The target was a DUF2807 domain-containing protein from Phaeodactylibacter sp.

Target sequence (possibly a single domain): MKTHAFWIKASFLLLGCFLFSFPTFAQWTAGNGNVIEQSREVASFDIIKAQSGINLYLTQGSQPALTVRADENLMDKIVTKVEGNTLYLDIKGSIRKSKALDVLVTLKDLKELYASGGSDVYAEEGLKLEELKLFCSGGSDTRLKIEAGRLECKTSGGSDAILSGTVNTLMVESSGGSDFNGKKLEAVNCKIQTSGASDVWVHATGEIEMDASGASDIHHTGGAKVVSSRSSGGSDIHAN

Starting nanobody (VHH), numbered sequentially along the chain: EVQLVESGGGLVQAGGSLRLSCVASGINSSLSPRAWYRQPPGNERDWVATIVYGKIFYADSVKGRFTVSRDNAKNTLYLQMNSLEPEDTATYYCWDYANPIWGQGTLVTVSS

All structures and binding outcomes described here were predicted computationally, and none was measured.

## Variant 1

The binder swaps Ser29Arg + Ser32Ile, both in CDR1, raised computed binding over the starting design. Ser29 had hydrogen-bonded to target Glu125. Arg29 formed a salt bridge with that glutamate and also hydrogen-bonded to the backbone of target Gln60. Ile32 only grazed target Thr59 and Glu125. A long cation reaching both an acid and a backbone group plausibly helped, although neither swap was tested alone. This variant became the baseline.

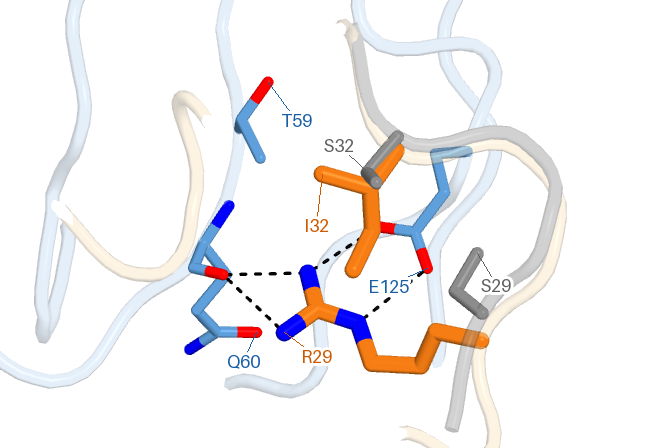
Ser29Arg + Ser32Ile beside target Thr59, Gln60 and Glu125, with old side chains gray, new ones orange and target residues blue. These views use one predicted model apiece and draw its polar contacts as dashes; a bond that most other predictions lack is treated as absent in the text.

## Variant 2

With Arg29Phe in CDR1 + Lys55Arg in CDR2, computed binding fell far below the baseline. The model could not place the binder reliably, leaving no new contacts to interpret. Phenylalanine could supply neither the salt bridge nor the side-chain hydrogen bond of Arg29. The other swap conserved the charge of Lys55, which had lain against target Tyr57 and hydrogen-bonded to it. The pair was discarded.

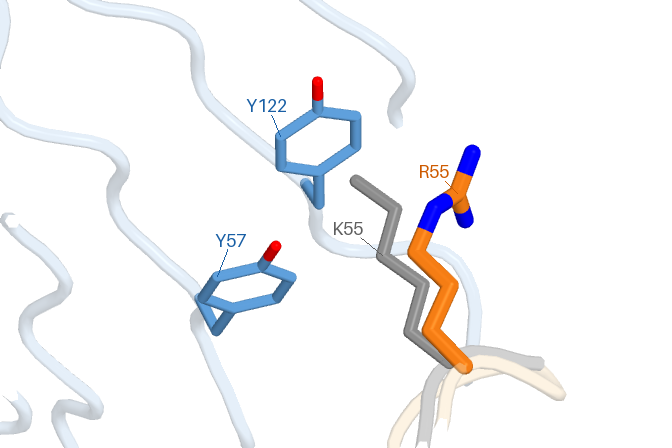
Lys55Arg near target Tyr57 and Tyr122, with the variant laid onto the baseline pose.

## Variant 3

Arg29Phe + Asn99Asp made the design much less likely to bind, by the model, and left its position on the target uncertain. Binder Asn99, in CDR3, had made no stable contact. Removing a cation while adding an anion may have been unfavorable near the acidic target Glu125. The baseline stood.

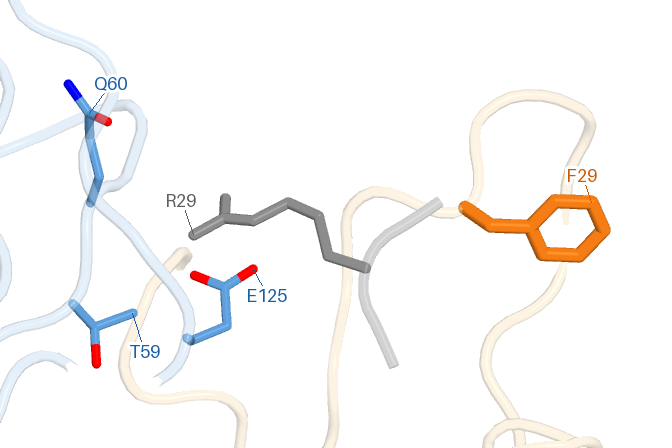
Arg29Phe near target Thr59, Gln60 and Glu125, superimposed on the baseline pose.

## Variant 4

Arg29Asn + Tyr53Trp sent computed binding sharply down, and no dependable complex emerged. Binder Tyr53, in CDR2, had nestled against target Tyr57 and the stretch from Tyr122 to Glu125, hydrogen-bonding to Thr59 and the Leu58 backbone. Tryptophan may have been too bulky there, while asparagine lacked the charge and reach of Arg29. Neither swap was kept.

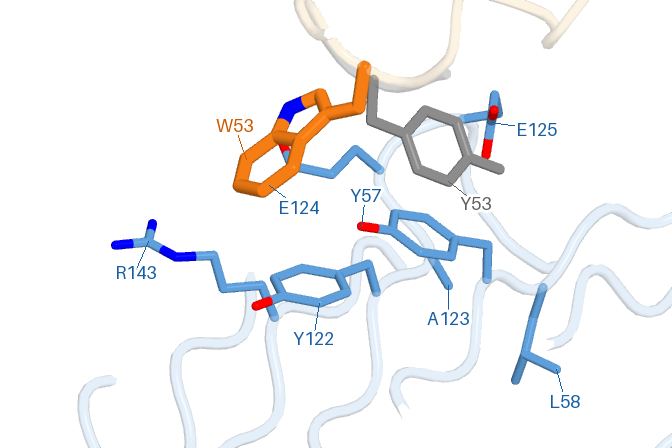
Tyr53Trp among target Tyr57, Leu58, Tyr122 to Glu125 and Arg143.

## Variant 5

For Tyr53His + Ala98Asn, the model rated binding far less likely and found no clear docking arrangement. The smaller, more polar histidine may have filled the space around binder position 53 poorly. Ala98, in CDR3, had only brushed target Thr59 to Ser62 and Thr106, so its contacts said little about the effect of asparagine. The baseline was unchanged.

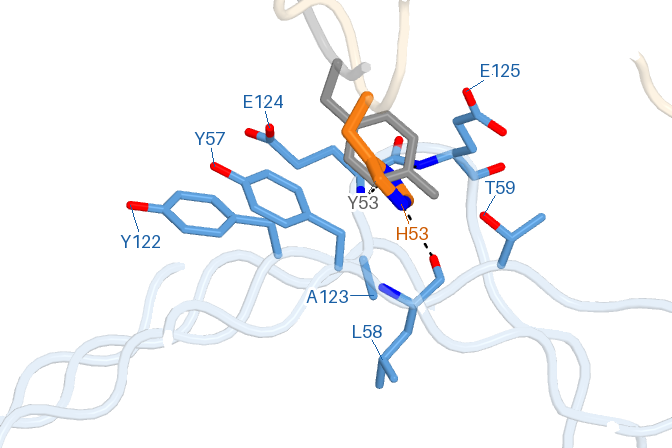
Tyr53His with target Tyr57 to Thr59 and Tyr122 to Glu125.

## Variant 6

Arg29Ser + Tyr97Asp produced a large drop in computed binding and was rejected. No trustworthy pose was obtained. Binder Tyr97, in CDR3, had rested on target Thr67 and Leu104 and hydrogen-bonded to Glu37. Aspartate would give up that ring packing and could repel the glutamate. Because the starting design had docked with Ser29, the reversion alone seemed an incomplete explanation.

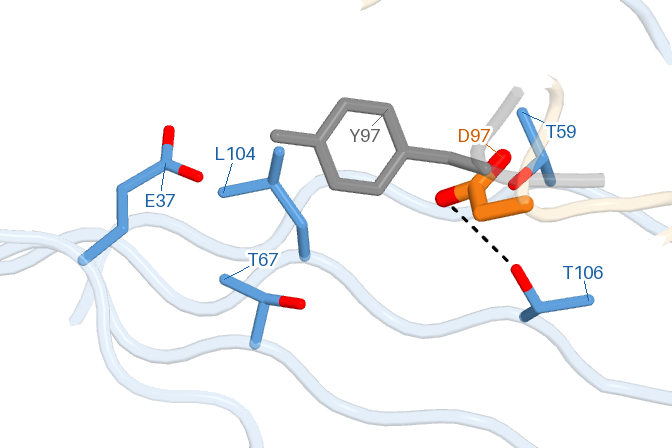
Tyr97Asp near target Glu37, Thr67, Leu104 and Thr106.

## Variant 7

The CDR1 swaps Asn28Thr + Leu31Asn left computed binding essentially unchanged. Binder position 28 had no persistent partner in either form, and Asn31 lay against target Glu125 as leucine had. A backbone hydrogen bond appeared between binder Ala98 and target Ser62 without evident net benefit. The swaps were not carried forward.

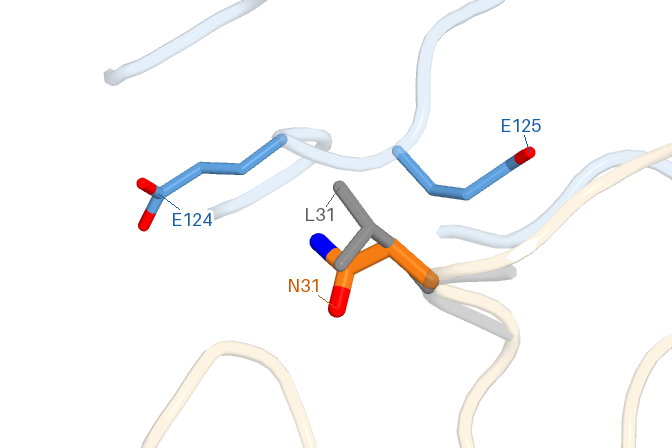
Leu31Asn beside target Glu124 and Glu125.

## Variant 8

After Val52Leu + Lys55Thr in CDR2, computed binding went down steeply, and the binder's placement was unresolved. Both original residues had contacted target Tyr57, with Lys55 also supplying a hydrogen bond. Lengthening one side chain while shortening the other may have spoiled the fit around that ring. The baseline was retained.

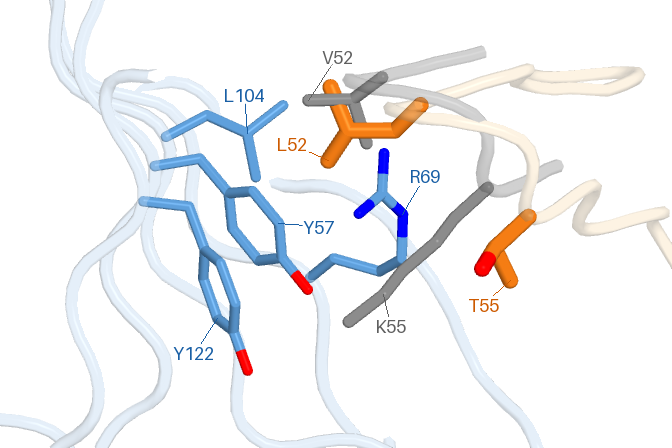
Val52Leu + Lys55Thr with target Tyr57, Arg69, Leu104 and Tyr122.

## Variant 9

Arg29Leu + Ala98Arg was much less likely to bind than the baseline, according to the model, which gave no reliable complex. Leucine could not reproduce the polar bonds from Arg29 to target Gln60 and Glu125. The new arginine in CDR3 preserved the binder's net charge, suggesting that charge alone was insufficient, and it may also have crowded its surroundings. Both swaps were dropped.

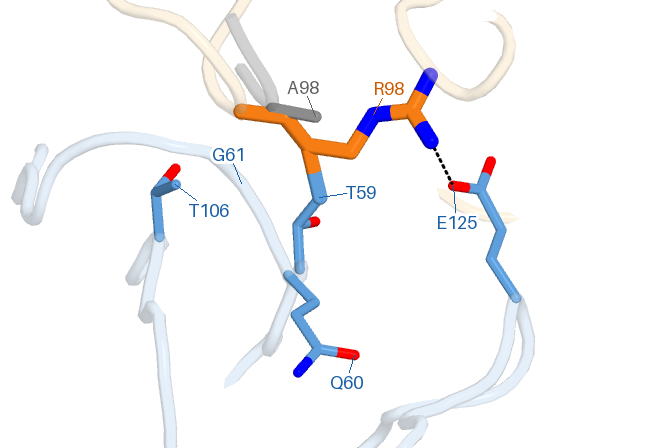
Ala98Arg near target Thr59 to Gly61, Thr106 and Glu125.

## Variant 10

With Leu31Asn + Lys55Arg, computed binding went up. Asn31 maintained the contact with target Glu125. Arg55 lost the hydrogen bond that lysine had made to target Tyr57, but lay against both Tyr57 and Tyr122 and formed a salt bridge with Glu124. The gain came despite the nearby positive charge of target Arg143 and the loss of the hydrogen bond from binder Tyr53 to target Thr59.

Arginine's flat, charged end suits a site combining aromatic rings with an acid. It was the likelier contributor, since variant 7 had included Leu31Asn without a gain, though it was not isolated. Both swaps entered the baseline.

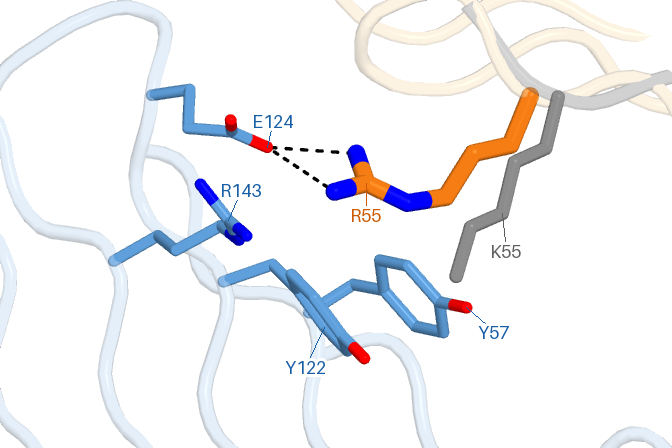
Lys55Arg among target Tyr57, Tyr122, Glu124 and Arg143.

## Variant 11

Ile32Pro + Tyr97Trp lowered computed binding greatly. Trp97 kept the contact with target Leu104 and the backbone hydrogen bond to Thr106, but lost the packing against Thr67 and the bond to Glu37. Pro32, like isoleucine, scarcely met target Glu125. Nearby, binder Arg29 lost its bond to target Gln60, and binder Asn31 its contact with Glu125. Either the larger ring or the stiffer CDR1 could have disturbed the fit, and the pair was set aside.

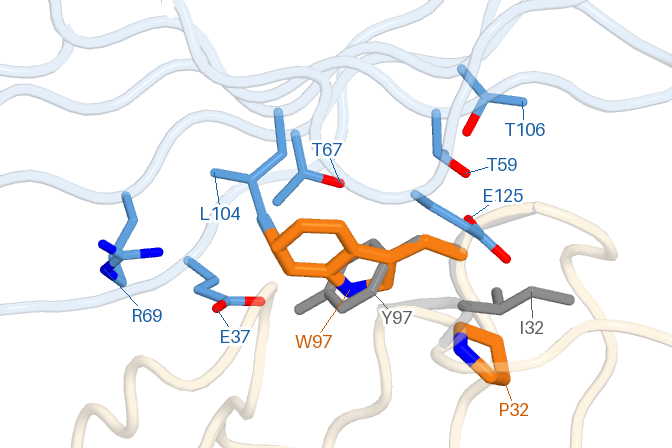
Ile32Pro + Tyr97Trp with target Glu37, Thr67, Leu104, Thr106 and Glu125.

## Variant 12

Ile32Pro + Tyr53Phe was about as likely to bind as the baseline, by the model. Lacking the hydroxyl, Phe53 made no hydrogen bond to the target Leu58 backbone, but it touched Leu58 and Tyr57 and stayed against Tyr122 to Glu125. Binder Asn31 again lost its contact. The result suggested that the ring at position 53 mattered more than its hydroxyl, and that proline alone was unlikely to explain variant 11. The baseline stayed as it was.

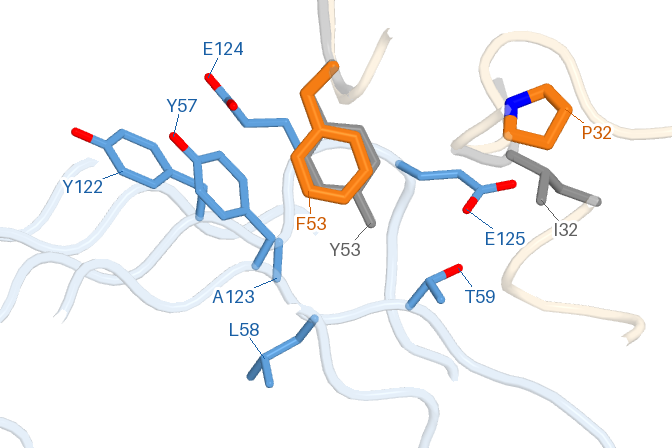
Ile32Pro + Tyr53Phe with target Tyr57 to Thr59 and Tyr122 to Glu125.

## Variant 13

Asn31Ala + Tyr53Ile brought computed binding far down, with no well-defined pose. Alanine offered less surface to target Glu125, although variant 12 had tolerated losing that contact. The more probable difficulty was that branched isoleucine could not replace a flat ring along target Tyr122 to Glu125. Neither swap was adopted.

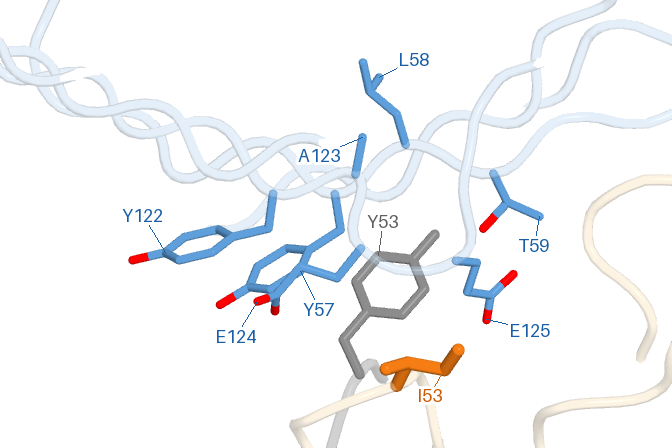
Tyr53Ile beside target Tyr57 to Thr59 and Tyr122 to Glu125.

## Variant 14

The CDR2 pair Arg55Ile + Phe57Pro reduced computed binding. Ile55 still touched target Tyr57 but lost Tyr122 and the salt bridge to Glu124. Binder Pro57 kept the contact with target Arg69 while losing that with target Tyr57. These losses apparently outweighed both the removal of a like charge near target Arg143 and the restored bond from binder Tyr53 to target Thr59. The baseline held.

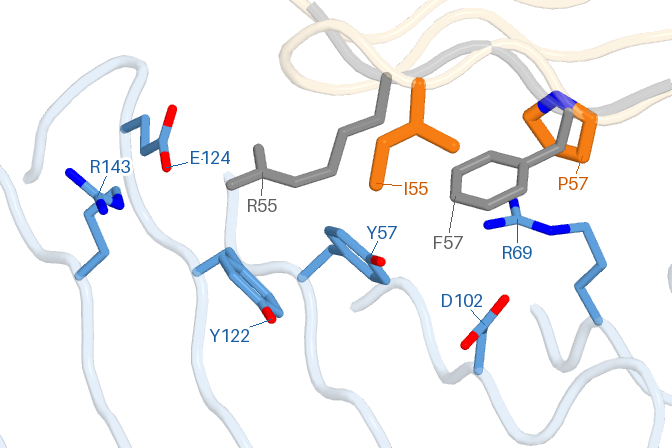
Arg55Ile + Phe57Pro with target Tyr57, Arg69, Tyr122, Glu124 and Arg143.

## Variant 15

The CDR3 pair Tyr97His + Pro100Leu made binding more likely, by the model. His97 gave up the hydrogen bond to target Glu37 but preserved the packing against Thr67 and Leu104 and the backbone bond to Thr106. Whereas Pro100 had only skimmed target Gln63, Leu100 settled against Gln63, Ala65 and Thr106. Binder Pro33 also gained contact with target Leu104. The broader packing plausibly explained the gain, although the swaps' shares could not be separated. Both joined the baseline.

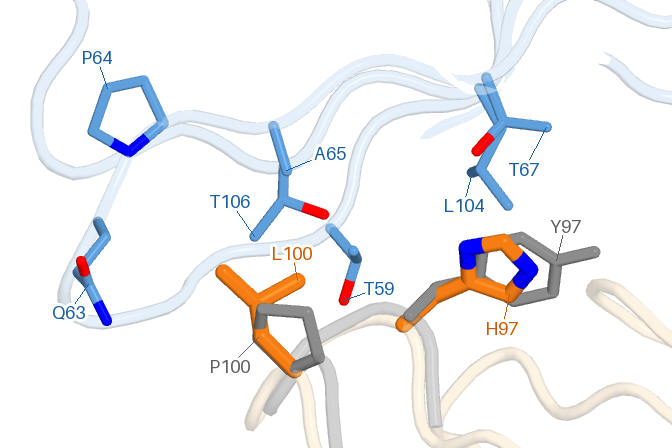
Tyr97His + Pro100Leu with target Gln63, Ala65, Thr67, Leu104 and Thr106.

## Variant 16

With Arg29Ala + Val52Ala, computed binding dropped heavily, and the model settled on no credible complex. Arg29 had been hydrogen-bonded to target Thr59 and the Gln60 backbone and salt-bridged to Glu125, while Val52 had leaned on target Tyr57. Methyl side chains presumably could not maintain these contacts. The swaps were discarded.

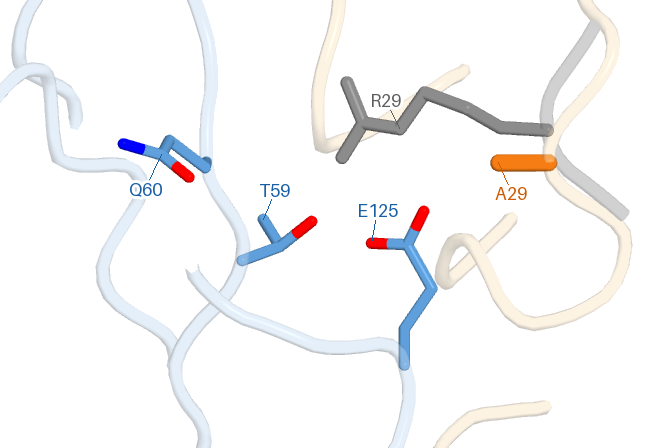
Arg29Ala near target Thr59, Gln60 and Glu125, overlaid on the baseline pose.

## Final design

Variant 15 was the best overall, carrying Ser29Arg + Leu31Asn + Ser32Ile + Lys55Arg + Tyr97His + Pro100Leu. The model rated it far more likely to bind than the starting design and predicted its interface with confidence.

Final sequence: EVQLVESGGGLVQAGGSLRLSCVASGINRSNIPRAWYRQPPGNERDWVATIVYGRIFYADSVKGRFTVSRDNAKNTLYLQMNSLEPEDTATYYCWDHANLIWGQGTLVTVSS

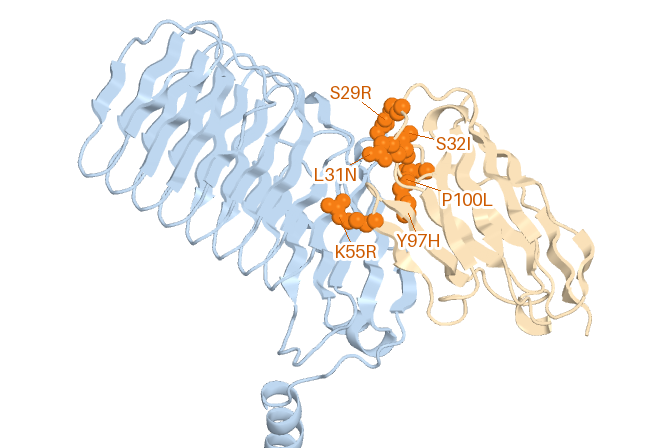
The final complex, with the target pale blue, the binder pale orange and side chains that differ from the start as orange spheres.

## What the predictions favored

Around the target's Glu124 and Glu125, the predictions favored arginines at binder positions 55 and 29, each combining a salt bridge with further contacts. Position 53 appeared to need a tyrosine or phenylalanine ring, and valine was retained at 52 beside target Tyr57. In CDR3, the preferred combination was a single ring at 97 over target Thr67 and Leu104, with leucine at 100 extending the packing.

Other binder contacts persisted but were never varied. Tyr37, Trp47 and Thr50 hydrogen-bonded to target Glu37, Trp47 also covered target Val35, Ile36 and Arg69, and Asp60 paired with target Lys99.

The predictions disfavored variants that removed Arg29, put an uncharged residue at 55, resized Val52, enlarged Ala98, placed tryptophan, histidine or isoleucine at 53, or placed aspartate or tryptophan at 97. Because every swap was made as part of a pair, these preferences for individual positions remained inferences.